# Side-chain replacements in a minibinder against a DUF6385 domain-containing protein

The target is a DUF6385 domain-containing protein from Actinomycetes.

Target sequence: MRESHTAILERRNALDHDHLTEPFECAWASEATFYVYPTGPGPAVRLRAECSADGQRWVPHGADTEVAADGSGARLPLSHFDGWLRLRLSRSDDSATTVAYDVYLTLKE

Starting binder sequence: GVYYFPYGIIVEEDPSGNVMYEPDYAEIDDPDSGLSDAERRERYREARRRLSQHYREVREEFLRLRALRRAAQ

Here is the predicted structure of the unmutated complex.
């Protein structure tokens, strides 16, 4: 059975400004999923995947979702990607909070 | 278990068999490093870049070593 192996892209990021994860080379993978977990309830966070053919110039993948304010976390599965992926994370507001976010990327061959 | 690989990458396998990959931040977090906050942030970015660049290679080596350990038990 295919095992789930996961890269930790962000650990306890407060998202005090819009954030882009570091480009991740994915050409070898057939499946990709971003997981984002808040440490608790907080502002909603919009998640937008971006893809790139060369790792330098980026376009929207088209997939997006939201980490809900209730702290439940989000799963963003992706199909139809090629060489490179990254995740753009944007908080719905900039009010003070103690919430931080973990970002994981699971890739399968 | 916790395993240290080249490129400053740590691989952790929990008792349930989940495998996680992340940068080894120990040198960056060392208080004796003398890094400014800006320098430390750039080092974190570079460490995450190395994870992205070498993830597949490290994963393949981890799987190879795990198979050898299991065969020896």
């Amino acid at each position: 059975m295919r095992e789930s192996h996961t890269a930790i892209l962000e650990r306890r990021n407060a998202l005090d400004h819009d954030h882009l994860t570091e480009p991740f080379e994915c050409a070898w993978a057939s499946e990709a999923t971003f997981y984002v977990y808040p440490t608790g309830p907080g502002p909603a966070v919009r998640l937008r995947a971006e893809c790139s053919a060369d790792g330098q110039r980026w376009v929207p993948h088209g997939a997006d979702t939201e980490v809900a304010a209730d702290g439940s976390g989000a799963r963003l599965p992706l199909s139809h990607f090629d060489g490179w992926l990254r995740l753009r994370l944007s908080r719905s507001d900039d009010s003070a909070t103690t919430v931080a976010y973990d970002v994981y990327l699971t890739l399968k061959e | 278990g916790v395993y240290y690989f080249p490129y400053g990458i740590i691989v952790e396998e929990d008792p349930s068999g989940n495998v996680m990959y992340e940068p080894d931040y120990a040198e960056i977090d060392d208080p004796d490093s003398g890094l400014s906050d800006a320098e430390r942030r750039e080092r974190y970015r570079e460490a995450r870049r190395r994870l992205s660049q070498h993830y597949r290679e490290v994963r393949e080596e981890f799987l190879r070593l795990r198979a050898l350990r299991r065969a020896a038990q």

All structures and binding effects here are model predictions, and experiments might show otherwise.

Round 1. The mutant has aspartate in place of binder Ser52; predicted binding is greatly diminished relative to the starting design, which remains the reference. Ser52, on the binder's helix, hydrogen-bonds to the backbone of target Pro23, whereas the variant cannot be placed reliably on the target. A carboxylate cannot donate a hydrogen bond as a hydroxyl does, and its charge may be costly to bury.

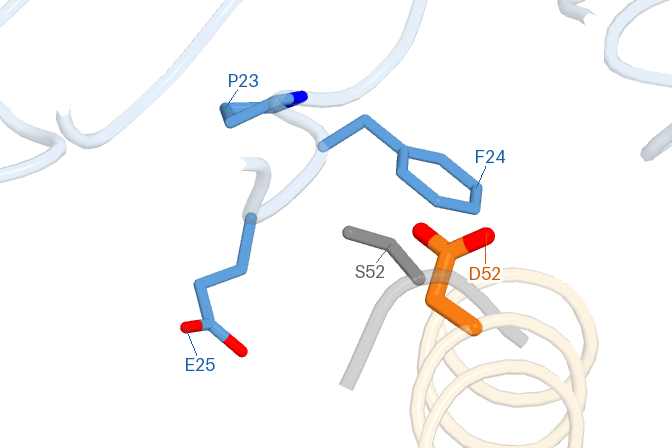
Aspartate (orange) in place of binder Ser52 (gray), superposed on the reference pose, with target Pro23, Phe24 and Glu25 (blue). In every panel, a dashed line is a polar contact in that particular model; only those that persist from model to model count as bonds in the text.

Round 2. With phenylalanine in place of binder Tyr21, predicted affinity increases greatly, and the variant becomes the reference. This third-strand residue loses its hydrogen bond to target His5 but still rests against that residue and keeps its backbone hydrogen bonds to target Thr6 and Ile8. Elsewhere, binder Asp29 and Tyr44 reach target Arg11, binder Arg48 meets target Leu9, and binder Leu63 leaves His5. The site appears to suit a nonpolar ring, perhaps because the hydroxyl costs more to desolvate than its bond returns.

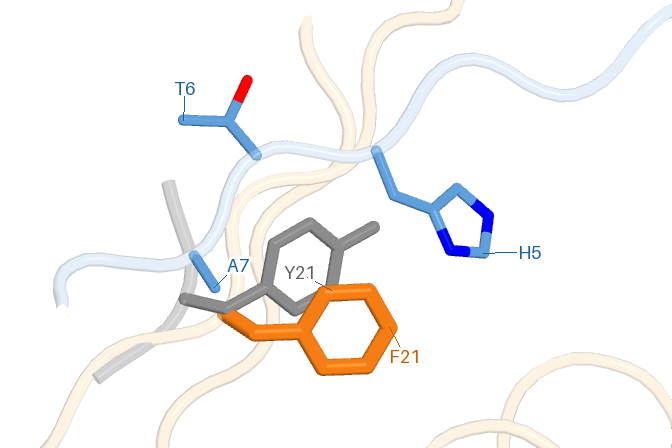
Phenylalanine in place of binder Tyr21, with target His5, Thr6 and Ala7.

Round 3. The variant with glutamine in place of binder Val19 is expected to bind far less avidly than the reference and is set aside. Val19, also in the third strand, pairs its backbone with target Ser4 and Thr6 and lies against target His5. Glutamine yields no dependable complex, possibly because a long polar side chain supports this pairing less well than compact, nonpolar valine.

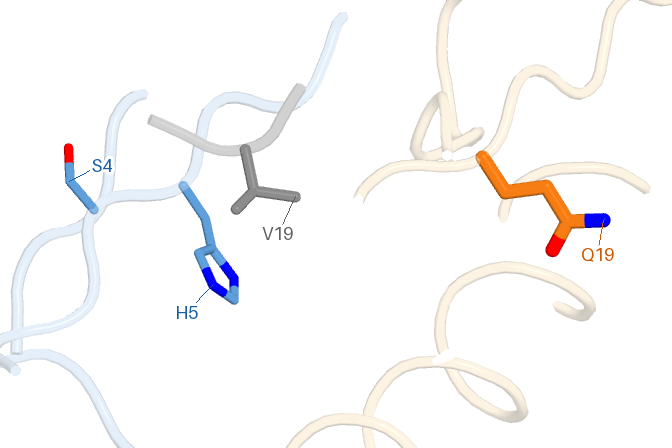
Glutamine in place of binder Val19, superposed on the reference pose, with target Ser4 and His5.

Round 4. The mutant has asparagine in place of binder Val19; modelled binding is greatly diminished, and valine stays. The bound arrangement is again uncertain. Since the shorter amide also fares badly, length alone is an unlikely explanation, and polarity or the loss of valine's preference for strands is more plausible.

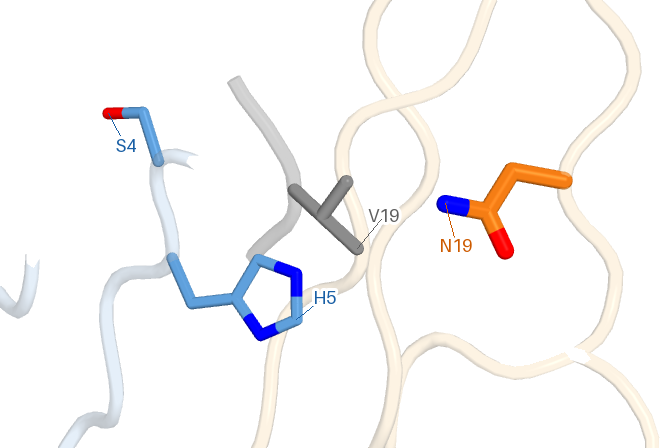
Asparagine in place of binder Val19, superposed on the reference pose, with target Ser4 and His5.

Round 5. With methionine in place of binder Phe21, computed affinity decreases sharply, and the reference is unchanged. The backbone hydrogen bonds to target Thr6 and Ile8 survive, but the contact with target His5 disappears. Hydrophobicity alone therefore seems insufficient: a flat, rigid ring probably offers a surface that flexible methionine cannot.

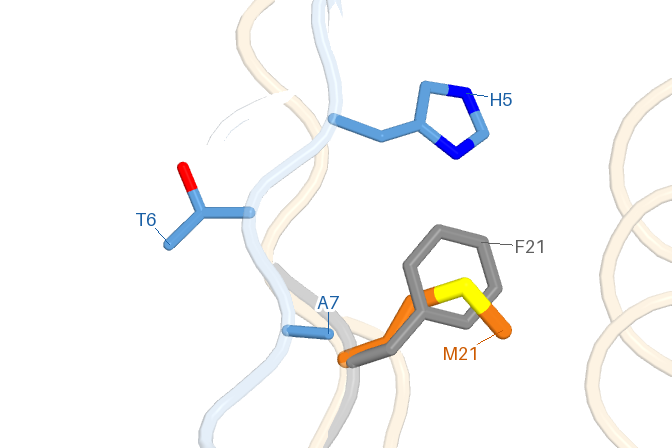
Methionine in place of binder Phe21, with target His5, Thr6 and Ala7.

Round 6. The variant with phenylalanine in place of binder Leu51 and alanine in place of binder Tyr55 is predicted to bind more avidly, and both helix replacements enter the reference. Leu51 only grazes target Ala7, Ile8 and Phe24, whereas Phe51 sits against Ala7 and Phe24. Ala55 still touches Phe24 but gives up the tyrosine's hydrogen bonds to target His5 and Trp28. Among other shifts, binder Glu22 takes over the salt bridge to target Arg11 from binder Asp29, and binder Arg59 hydrogen-bonds to His5. Moving aromatic bulk one turn along the helix may improve the fit, although this round does not separate the replacements.

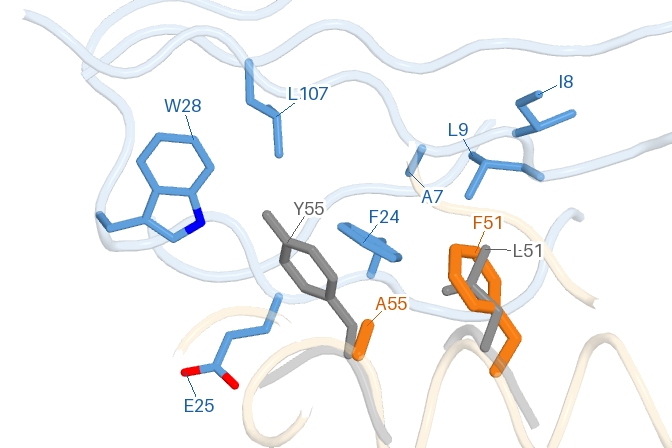
Phenylalanine in place of binder Leu51 and alanine in place of binder Tyr55, with target residues including Ala7, Leu9, Phe24 and Trp28.

Round 7. The mutant has leucine in place of binder Phe51; predicted binding is diminished, and phenylalanine is retained. Leucine loses the contact with target Ala7 and only brushes target Ile8 and Phe24, although binder Asp29 regains its salt bridge to target Arg11. Because Ala55 is held constant, this comparison isolates a contribution from Phe51, whose ring presumably fills the hydrophobic patch more completely.

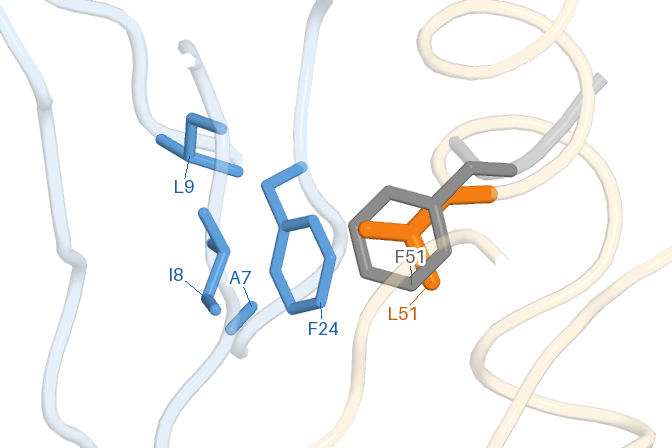
Leucine in place of binder Phe51, with target Ala7, Ile8, Leu9 and Phe24.

Round 8. With glutamine in place of binder Asn18 and aspartate in place of binder Arg66, modelled affinity decreases greatly, and neither is kept. In the reference, Asn18 on the third strand hydrogen-bonds to target Ser4, and Arg66 on the helix forms a salt bridge with target Glu3. The variant has no well-defined binding mode. Aspartate could repel Glu3 and the longer amide could overshoot Ser4, but either replacement, or both, may be responsible.

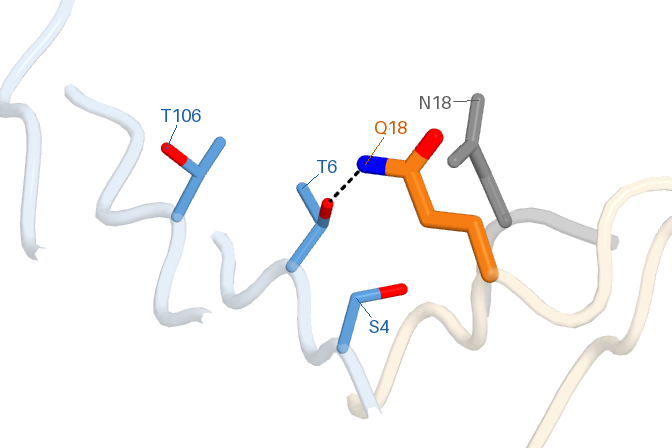
Glutamine in place of binder Asn18, with target Ser4, Thr6 and Thr106.

Round 9. The variant with threonine in place of binder Val19 and valine in place of binder Phe51 is expected to bind far less avidly than the reference and is dropped. Thr19 preserves the strand pairing and adds hydrogen bonds to target His5 and the backbone of target Ser4, while Val51 hardly reaches target Phe24. Binder Met20 also loses target Tyr104, and binder Glu22 loses target Arg11. The added hydrogen bonds apparently do not offset the lost contacts, and threonine may carry a cost of its own.

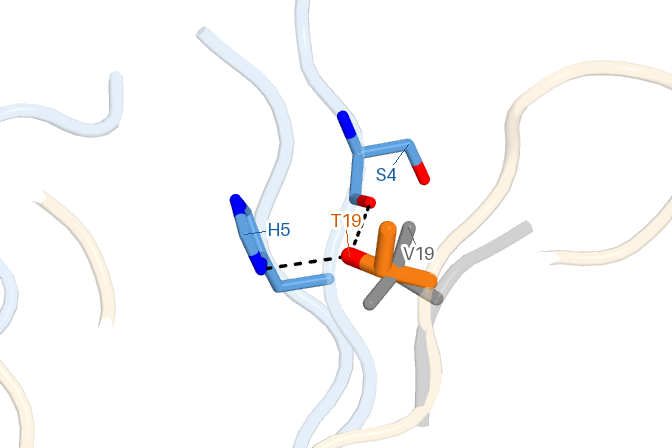
Threonine in place of binder Val19, with target Ser4 and His5.

Round 10. The mutant has aspartate in place of binder Glu22; computed binding is strongly diminished, and glutamate remains. This third-strand glutamate lies against target Ile8 and forms a salt bridge with target Arg11. Aspartate contacts target Ala7 and Ile8 and hydrogen-bonds to the Ile8 backbone, but the bridge is lost, as is the contact of binder Met20 with target Tyr104. The shorter side chain probably cannot carry its charge as far as Arg11.

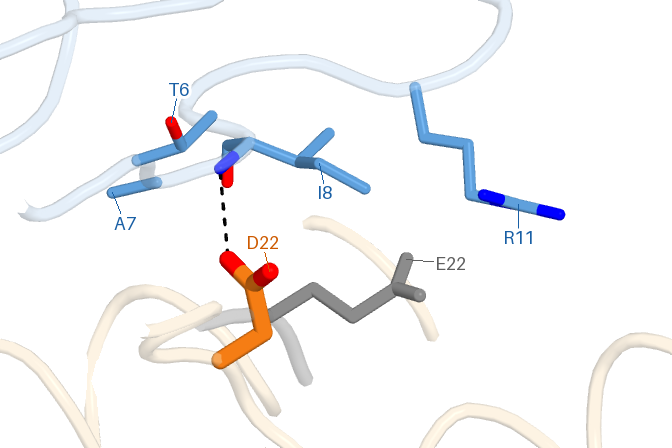
Aspartate in place of binder Glu22, with target Thr6, Ala7, Ile8 and Arg11.

Round 11. With alanine in place of binder Phe5, predicted affinity increases, and the variant becomes the reference. Neither residue at this first-strand position makes a lasting contact with the target, although binder Phe51 now also reaches target Leu9. Direct contacts do not explain the gain, which may reflect an adjustment within the binder's own fold.

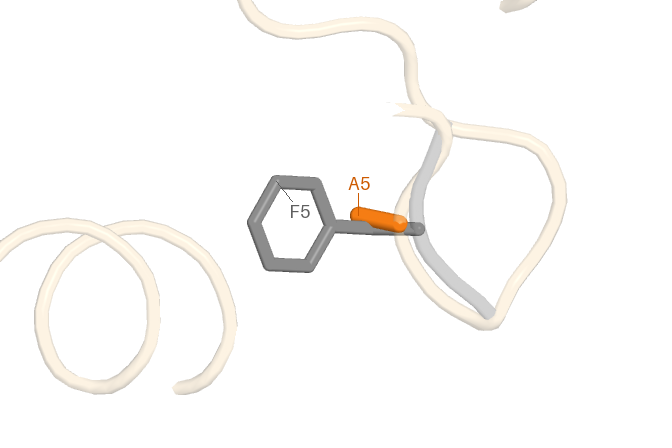
Alanine in place of binder Phe5, with no target residue near enough to be drawn.

Round 12. The variant with tryptophan in place of binder Arg59 is predicted to bind less avidly than the reference and is not adopted. Arg59 extends from the helix to target His5 and Trp28, whereas tryptophan lies against target Ser4 and His5. Binder Asn18 loses its hydrogen bonds to target Ser4 and Thr6, and binder Val19 its backbone bond to Ser4, suggesting that the bulky indole loosens this end of the strand pairing.

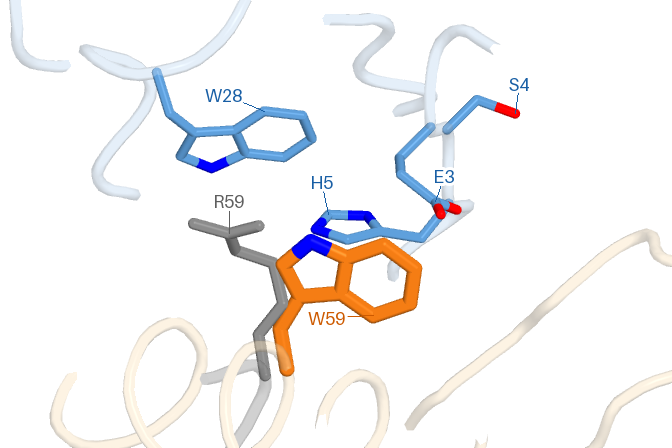
Tryptophan in place of binder Arg59, with target Glu3, Ser4, His5 and Trp28.

Round 13. The mutant has tryptophan in place of binder Arg49; modelled binding is roughly preserved, and the reference stands. Either side chain at this helix position rests against target Glu22, although in the variant binder Phe51 loses target Leu9. A positive charge thus seems dispensable here, despite the acidic neighbour.

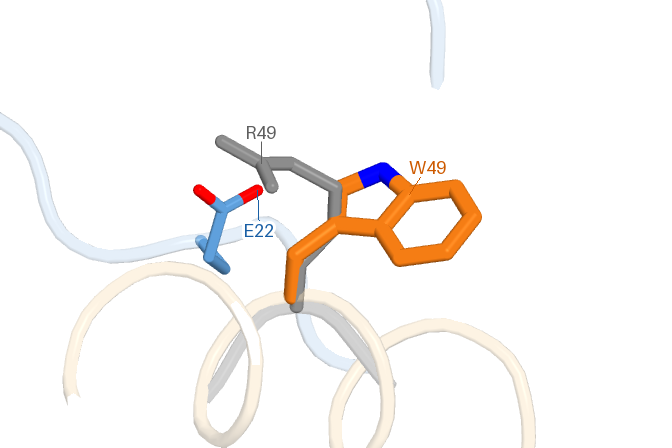
Tryptophan in place of binder Arg49, with target Glu22.

Round 14. With asparagine in place of binder Glu22, computed affinity decreases greatly, and glutamate is kept. The reference contacts target Ile8 and Arg11 through this residue, but the variant's placement is too uncertain for contacts to be assigned. Asparagine is both shorter and neutral, so together with the aspartate result this supports a need for a negative charge with sufficient reach.

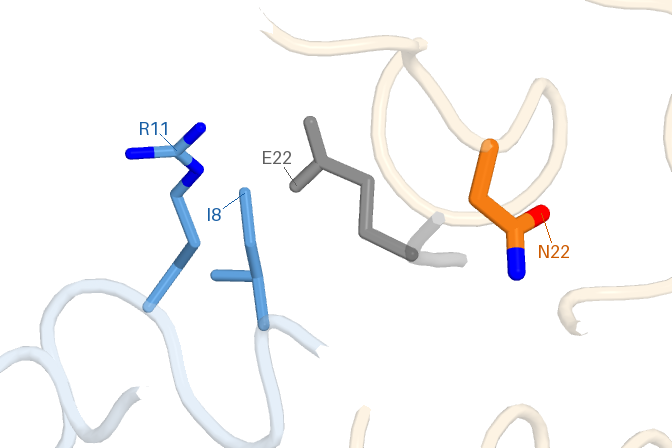
Asparagine in place of binder Glu22, superposed on the reference pose, with target Ile8 and Arg11.

Round 15. The variant with isoleucine in place of binder Arg48 is expected to bind about as well as the reference, which is retained. This helix position exchanges a salt bridge with target Glu10 for nonpolar contacts with target Ile8 and Leu9. Nearby contacts rearrange: target Arg11, for example, pairs with binder Asp29 instead of binder Glu22, and binder Met20 leaves Ile8. The gains and losses appear to cancel.

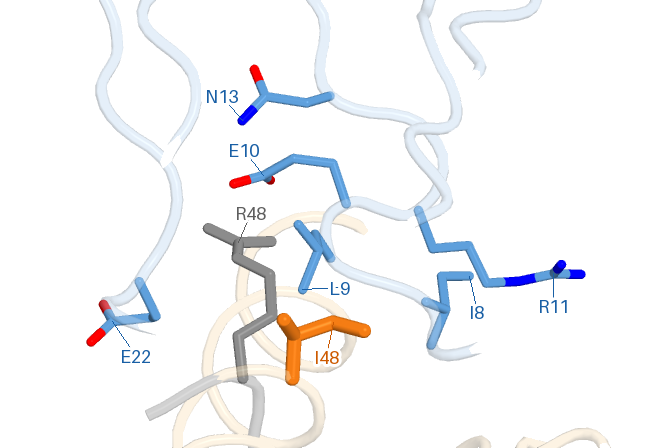
Isoleucine in place of binder Arg48, with target residues including Ile8, Leu9, Glu10 and Arg11.

Round 16. The mutant has glutamate in place of binder Phe21; predicted binding is severely diminished, and phenylalanine stays. In the current reference, Phe21 nestles against target Thr6, Ala7 and Phe24. No trustworthy complex emerges with glutamate, which would remove the ring and probably bury a charge in largely nonpolar surroundings.

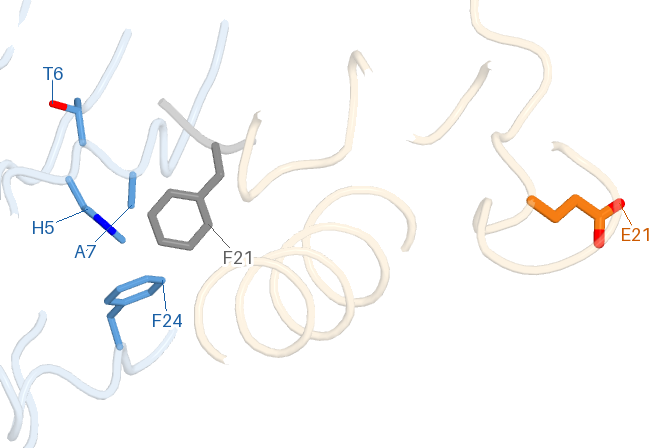
Glutamate in place of binder Phe21, superposed on the reference pose, with target His5, Thr6, Ala7 and Phe24.

Round 17. With tyrosine in place of binder Gly17, modelled affinity decreases sharply, and the reference is unchanged. Gly17, in the third strand, makes only glancing contact with target Ser4, yet the variant cannot be positioned with confidence. The contacts do not account for this; glycine may permit a backbone conformation or close approach that tyrosine does not.

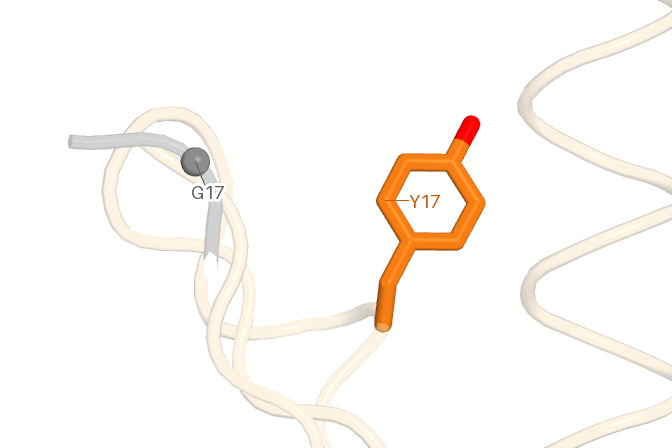
Tyrosine in place of binder Gly17, superposed on the reference pose, with no target residue near enough to be drawn.

Round 18. The variant with isoleucine in place of binder Ser52 is predicted to bind far less avidly than the reference and is set aside. Isoleucine keeps the contact with target Glu22 and adds one with target Phe24, but forfeits the hydrogen bond to the backbone of target Pro23. Binder Arg49 and Phe51 also lose target Glu22 and Leu9, respectively. With both aspartate and isoleucine disfavoured, the site seems to call for a small hydrogen-bond donor.

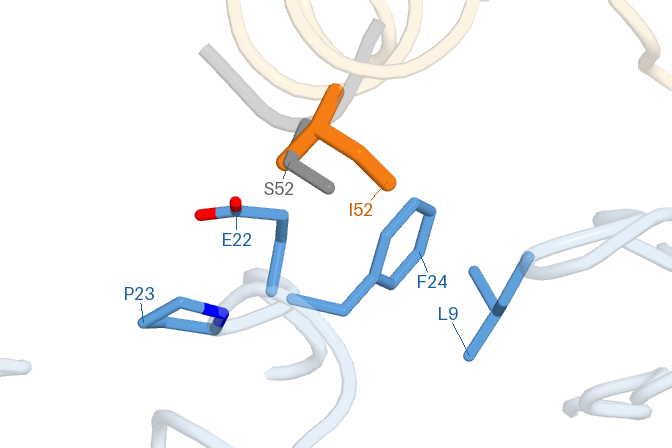
Isoleucine in place of binder Ser52, with target Leu9, Glu22, Pro23 and Phe24.

The best design overall is the reference established in round 11, which is predicted to bind far more strongly than the starting design, with a confidently modelled interface. It carries alanine in place of Phe5, phenylalanine in place of Tyr21, phenylalanine in place of Leu51 and alanine in place of Tyr55.

Final binder sequence: GVYYAPYGIIVEEDPSGNVMFEPDYAEIDDPDSGLSDAERRERYREARRRFSQHAREVREEFLRLRALRRAAQ

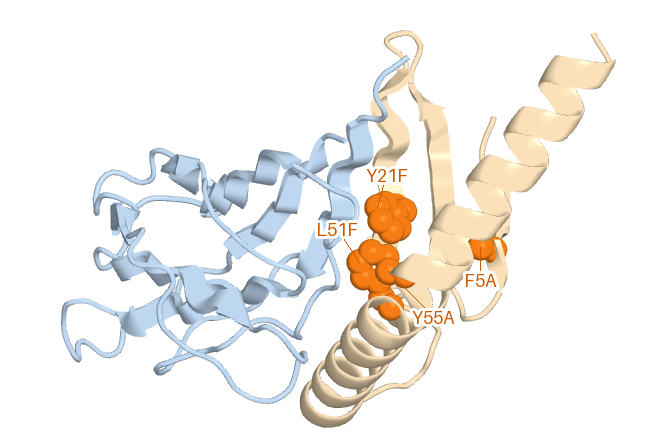
The final complex, with the target in pale blue, the binder in pale orange and side chains that differ from the start as orange spheres.

The predictions favour a binder that pairs a strand with target Ser4 to Ile8 and lays a helix across target Phe24. Along the binder's strand, they favour glycine at 17, a compact nonpolar valine at 19, phenylalanine at 21, and a glutamate at 22 long enough to reach target Arg11. Binder Asn18 and Met20 add polar and hydrophobic contacts, respectively, although neither is varied alone.

On the binder's helix, they favour an aromatic ring at 51 against target Ala7, Leu9 and Phe24, and a small hydroxyl at 52 for the backbone of target Pro23. Alanine is accommodated at 55 alongside Phe51, and arginine is preferred to tryptophan at 59. Positions 48 and 49 each tolerate a hydrophobic replacement, and away from the interface alanine is preferred to phenylalanine at 5.

The predictions argue against giving the binder bulk at 17, amides at 19, tyrosine, methionine or glutamate at 21, shorter side chains at 22, smaller aliphatic residues at 51, and acidic or branched nonpolar residues at 52.